# Mutations at the interface of a minibinder and a thioesterase domain-containing protein

The target is a thioesterase domain-containing protein from Pseudomonadota.

Target sequence: MPSDKLTQAQLDHILNTDAPFSAHYGFIVEEFDKGTATIRLPYDTRHIRPGGTISGPAMFALADFGMYVAVMGAIGPVALAVTTNMTIDFLRKPAERDLIADVRLIKLGKRLAIGRVEIRAEGEDDMCAHVTGTYSIPPQ

Starting minibinder sequence: HYNLSKEQEREIRKAFFEFSMRKLEEAEREHERRVREGGVSDDAAWSFTFSVDFREWLEKYLSQ

The two are predicted to dock like this:
């Protein structure tokens, strides 16, 4: 297992160079470690459906970003690592607040990482979305 | 295996993300249509699943 944790500075550098498309959403990495992450998606009108709730696509982007952070925390940057399988259960409409994604890798292998993401509106105990996903790590 | 520059890798990840996002957007639009037409309750849970063979997708992408 890798013994060194990424620093915040190392993570910020990687995200700025390798995932600049995420800037549209304004994700905030509140915590991360080897195989875990806590990501905030700010409540923002750009991500709001008619009716005032954050959209499914925004929640998908949040989960995908969180998986990327958790994997990098465990093994560092990996070329062409992408989420190739994801199931999102939209359980209830989120409250009109920031969303918090809690990410945890269930398995980290040489070719695959499997993770779970629990998404909650800030201050709510119940998940608004539950995500299971597979992050592919191509051979290098 | 592919001899890609860092810029090419970023472009591929972005394209794959956008491809994946379009699949979800299509599914969400269909779900919203069903809700508007009364076939599904507005408060019902629903699920979306996405699965792609990335190597196959990438080979197709690079052949353009």
């Amino acid at each position: 297992m890798p013994s060194d944790k990424l620093t915040q500075a190392q993570l910020d550098h990687i995200l700025n160079t390798d995932a600049p498309f995420s800037a549209h959403y304004g994700f905030i990495v509140e915590e991360f470690d080897k195989g875990t992450a806590t990501i905030r998606l700010p409540y923002d009108t750009r991500h709001i459906r008619p009716g005032g709730t954050i959209s499914g696509p925004a929640m998908f982007a949040l989960a995908d970003f969180g998986m990327y952070v958790a994997v990098m925390g465990a093994i560092g940057p990996v070329a062409l690592a992408v989420t190739t399988n994801m199931t999102i259960d939209f359980l209830r409409k989120p409250a009109e607040r920031d969303l918090i994604a809690d990410v945890r890798l269930i398995k980290l292998g040489k070719r695959l990482a499997i993770g779970r993401v629990e998404i909650r509106a800030e201050g709510e105990d119940d998940m608004c979305a539950h995500v299971t996903g597979t992050y592919s790590i191509p051979p290098q | 295996h592919y001899n890609l520059s860092k810029e090419q890798e970023r472009e591929i990840r972005k394209a794959f993300f956008e491809f994946s996002m379009r699949k979800l957007e299509e599914a969400e639009r269909e779900h919203e249509r069903r809700v508007r037409e009364g076939g599904v309750s507005d408060d019902a849970a629903w699920s979306f699943t996405f699965s792609v063979d990335f190597r196959e997708w990438l080979e197709k992408y690079l052949s353009q």

All structures and outcomes described here are computed predictions, plausible but untested by experiment.

## The binder strand and flanking helices

The sequence containing W46→V is predicted to bind more loosely than the starting design, which is the current lead. On the binder strand, W46 lies against target F90 and shares a backbone hydrogen bond with it. Valine only grazes F90, and the pose shifts so that binder F48 pairs there instead. The large ring probably helps keep the strand in register.

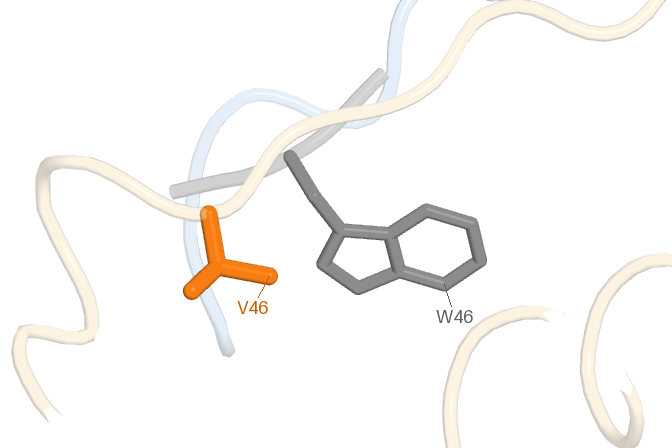
W46→V, with the old binder laid onto the new pose; old side chains are gray, new ones orange and target residues blue, though none is close enough to draw here. Here and below, any dashes link polar atoms that lie close in one sampled model; the text counts only contacts that most of the models share.

Following E32→D and F54→N, the modelled complex is less stable. In binder helix 1, D32 preserves the salt bridge to target R49. In helix 2, N54 meets target T84 in place of L80 and V82. Losing that hydrophobic contact is the likelier cause, although the mutations are not separated.

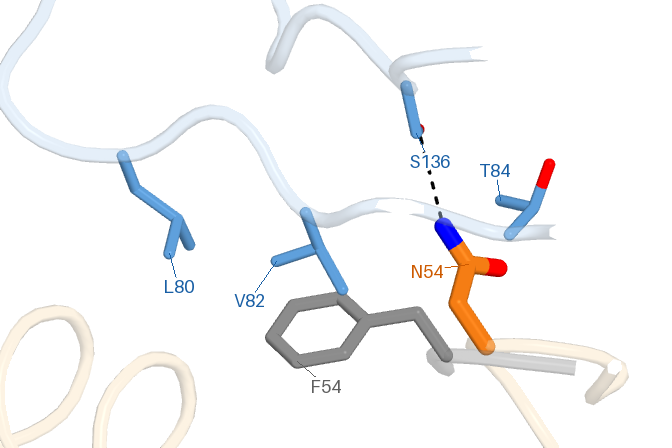
F54→N with target L80, V82, T84 and S136.

After F48→V and S51→Y, the binder is expected to hold the target more loosely than the current lead does. V48 retains backbone pairing with target I88, while Y51 rests against target N85 without serine's hydrogen bond. Either the missing bond or the smaller side chain at 48 could be responsible.

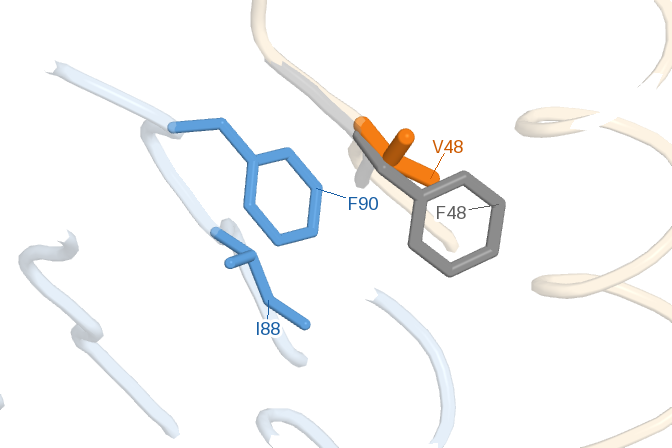
F48→V with target I88 and F90.

The sequence containing E9→W and L58→Y is predicted to bind far more loosely. In the current lead, E9 of helix 1 contacts target A79 and L80, and L58 of helix 2 brushes that same leucine. Larger rings may fit poorly here, but the variant cannot be placed reliably, so its contacts are unknown.

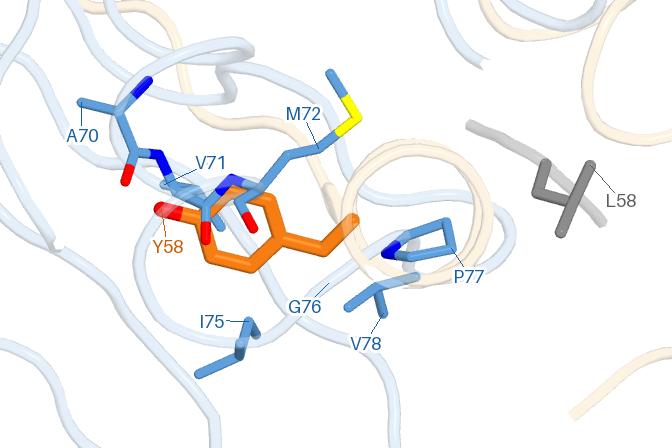
L58→Y, laid onto the earlier pose, with target residues including V71, M72, I75 and V78.

Following S51→N, the computed complex is about equally stable, and the mutation is not kept. The strand's hydrogen bond to target N85 gives way to glancing contact with T84 and N85, suggesting that this bond is dispensable.

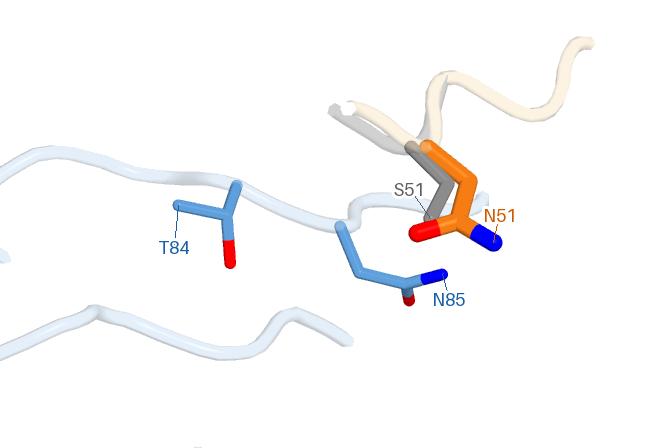
S51→N with target T84 and N85.

After F16→Y and F48→Q, the binder is predicted to hold on far more loosely than the current lead. Position 16 in helix 1 moves from target V82 to F60 and T83. In the shifted pose, Q48 pairs with target F90 instead of I88, and binder W46 loses its backbone bond. A polar residue at 48 may let the strand slip.

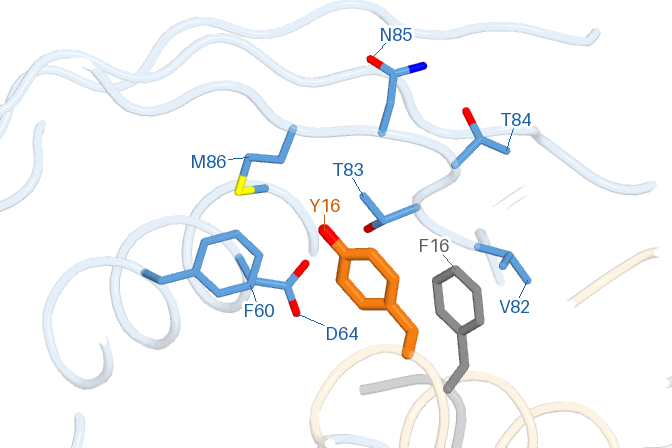
F16→Y with target residues including F60, V82 and T83.

The sequence containing F16→T and A45→Y binds with essentially unchanged tightness in the prediction and is not adopted. T16 still reaches target V82. In the binder loop, Y45 keeps alanine's contact with target L91 and adds a hydrogen bond to target D89. Binder S47 loses its own bond to D89, so gains and losses may cancel.

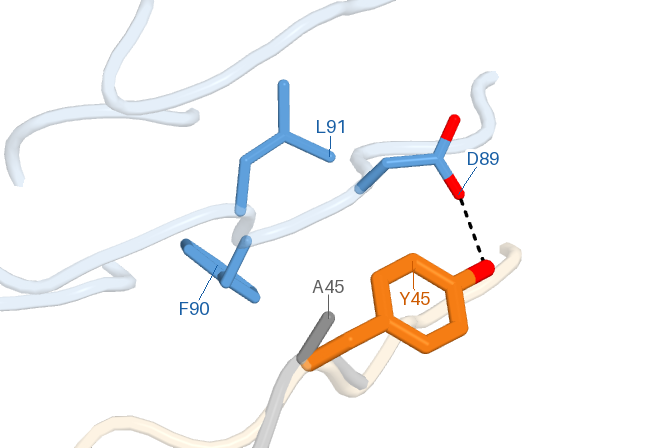
A45→Y with target D89, F90 and L91.

Following F54→V, the complex is predicted to be less stable. Valine touches target V82 and T84 but no longer reaches L80. Asparagine also loses L80, which suggests that this position needs reach as well as hydrophobicity.

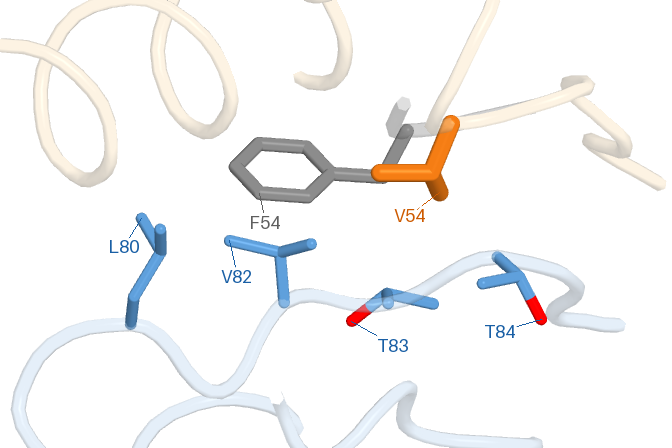
F54→V with target L80, V82, T83 and T84.

After E28→S and F48→N, the modelled binder holds on far more loosely than the current lead. In helix 1, the short serine loses glutamate's hydrogen bond to the target G56 backbone and only skims P57. The pose shifts, and N48 pairs with target F90 instead of I88, repeating the slip seen with glutamine. Both mutations may contribute.

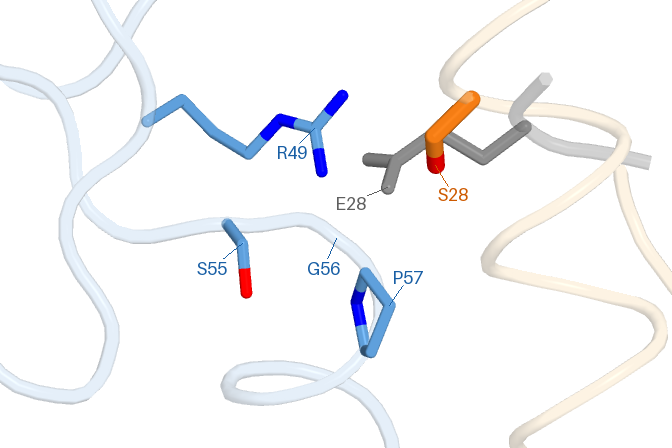
E28→S with target R49, S55, G56 and P57.

## Helix 1 and the surface around target F60 and V82

The sequence containing L24→P is predicted to bind more tightly and becomes the current lead. Proline keeps leucine's contacts with target P57 and F60 but gives up F90. Further along helix 1, binder R13 gains contact with target Y68 and hydrogen bonds to the backbones of A79 and A81. Proline lacks a backbone NH and often bends a helix, so it may reseat this one favorably.

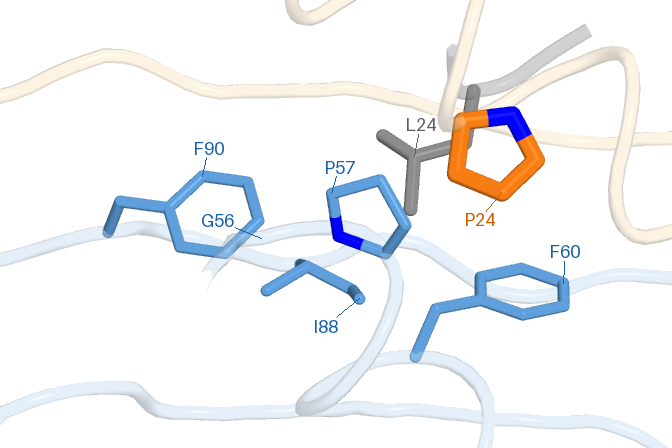
L24→P with target G56, P57, F60, I88 and F90.

Following F16→Y and R55→E, the computed complex is more stable, and both mutations are carried forward. Y16 retains contact with target V82 and adds a hydrogen bond to the T83 backbone. In helix 2, E55 has no steady partner but removes a positive charge near target R111. Either could help, and the result points to Q48 as the likelier liability in the earlier Y16 variant.

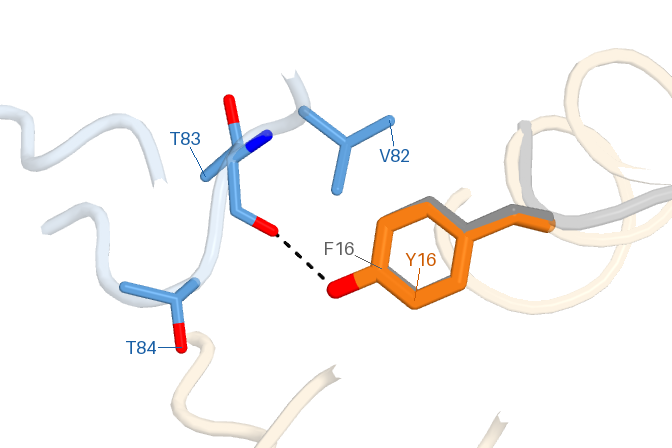
F16→Y with target V82, T83 and T84.

## The two faces of the binder strand

After D42→W and F50→Q, the binder is expected to hold on more loosely than the current lead. In the loop, W42 leans on target R49 but forfeits aspartate's salt bridges to R49 and K93. Q50 keeps backbone pairing with target M86 and contact with F60, yet loses T83 and T84. Lost charge pairing and reduced packing are both plausible causes.

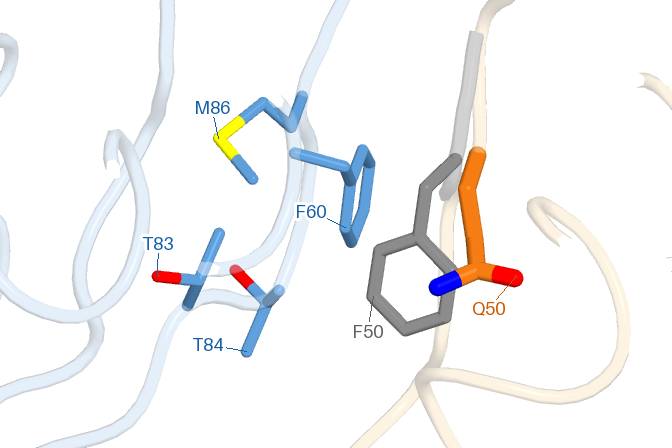
F50→Q with target F60, T83, T84 and M86.

The sequence containing F48→R and F50→Q is predicted to bind far more loosely. In the current lead, both rings lie against target F60 while their backbones pair with target I88 and M86. No dependable arrangement emerges for the variant, possibly because two polar side chains cannot replace this hydrophobic cluster.

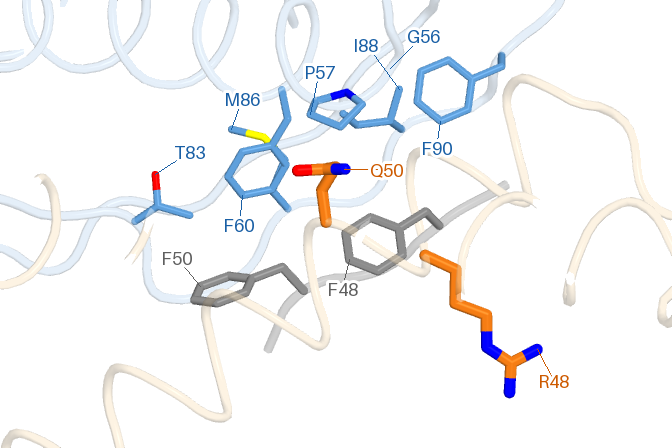
F48→R and F50→Q, laid onto the earlier pose, with target residues including F60, M86 and I88.

Following Y16→L and F50→L, the modelled complex is less stable. L16 touches target V82 but cannot supply tyrosine's hydrogen bond to T83. L50, like glutamine, keeps target F60 and M86 while losing T83 and T84. Hydrophobicity alone appears insufficient at one or both positions.

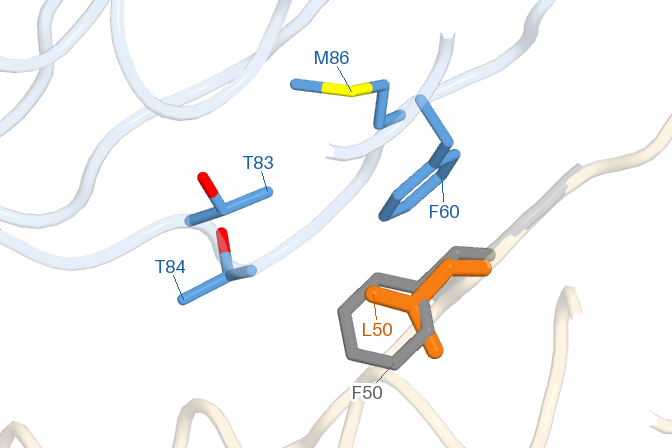
F50→L with target F60, T83, T84 and M86.

After E25→F and S47→V, the binder is predicted to hold on about as tightly as the current lead, which is retained. F25 in helix 1 meets target P57 as glutamate does. V47 loses the hydrogen bond to target D89, and binder T49 loses its bond to target T87. These side-chain bonds seem to matter little, unless F25 compensates.

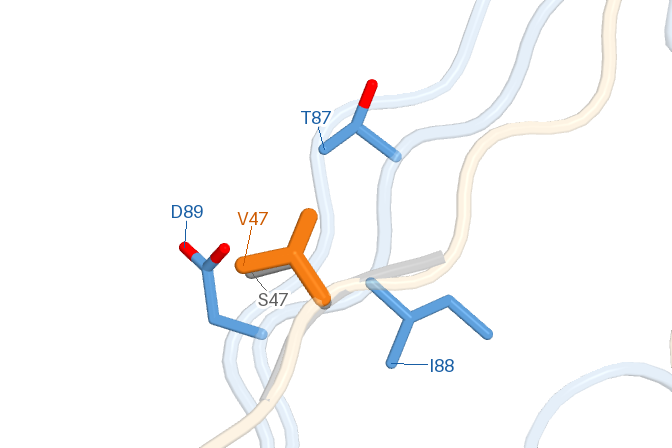
S47→V with target T87, I88 and D89.

The sequence containing S51→D has roughly unchanged predicted affinity and is set aside. Like asparagine, aspartate gives up the hydrogen bond to target N85 and makes only light contact with T84 and N85, again implying tolerance for small polar residues.

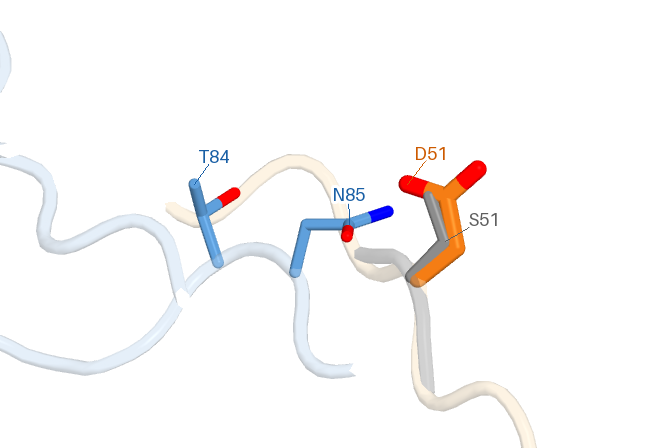
S51→D with target T84 and N85.

## The patch formed by target F60, D64 and T83

Following S20→M and E32→D, the complex is predicted to be more stable, and this variant becomes the current lead. In helix 1, S20 scarcely reaches target F60, whereas methionine extends across F60, D64 and T83. D32 maintains the salt bridge to target R49, which gains contact with binder E28 and loses its bridge to binder D42. Better filling at 20 is the likelier explanation, though no variant isolates it.

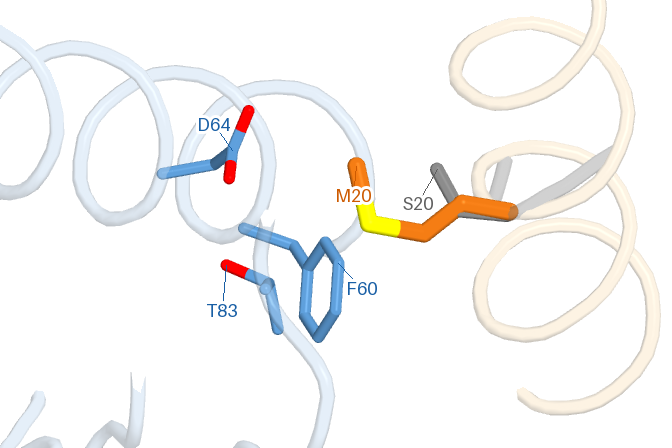
S20→M with target F60, D64 and T83.

After M20→F and D42→V, the modelled binder holds on more loosely than the current lead. F20 meets the same target residues as methionine, but binder K14, M21 and F50 lose contact with target F21, F60 and T83, respectively. V42 also loses the salt bridge to target K93. The rigid ring may displace its neighbors, the charge may be missed, or both.

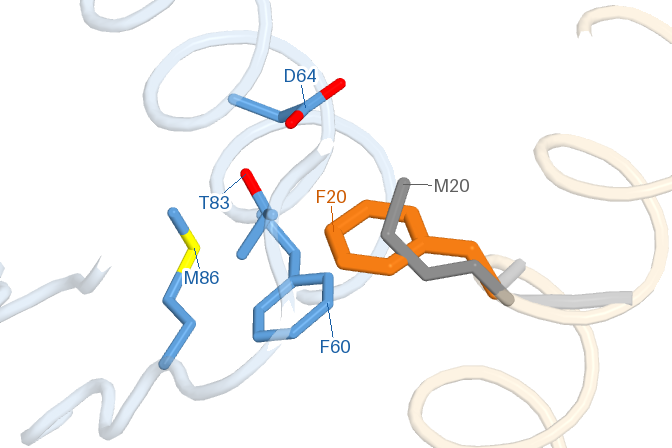
M20→F with target F60, D64, T83 and M86.

## The whole interface

The best design carries F16→Y, S20→M, L24→P, E32→D and R55→E. It is predicted to bind far more tightly than the starting design, through a confidently modelled interface in which binder E55 now forms a salt bridge with target R111.

Final minibinder sequence: HYNLSKEQEREIRKAYFEFMMRKPEEAEREHDRRVREGGVSDDAAWSFTFSVDFEEWLEKYLSQ

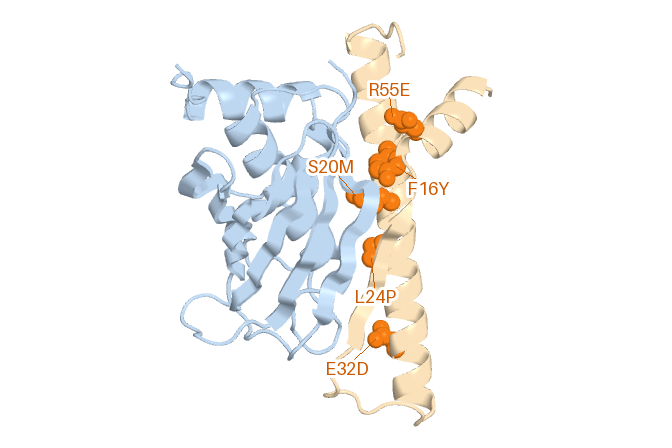
The final complex, with the target pale blue, the binder pale orange and side chains that differ from the start as orange spheres.

The predictions favor a binder strand whose residues 46, 48, 50 and 52 pair with the backbones of target F90, I88, M86 and T84. Aromatic side chains at 46, 48 and 50 appear to secure this pairing, although only W46 is tested alone. Positions 47 and 51, on the opposite face, seem more tolerant. In helix 2, a large hydrophobic residue at 54 is favored over target L80 and V82.

In helix 1, the predictions favor proline over leucine at 24. Paired mutations also support tyrosine at 16 and a flexible hydrophobic side chain at 20, along with acidic residues at 32, 42 and 55 facing target R49, K93 and R111. They argue against polar residues at 48 or 50, smaller side chains at 46 or 54 and, less certainly, removing the charge at 42 or placing bulky rings at both 9 and 58.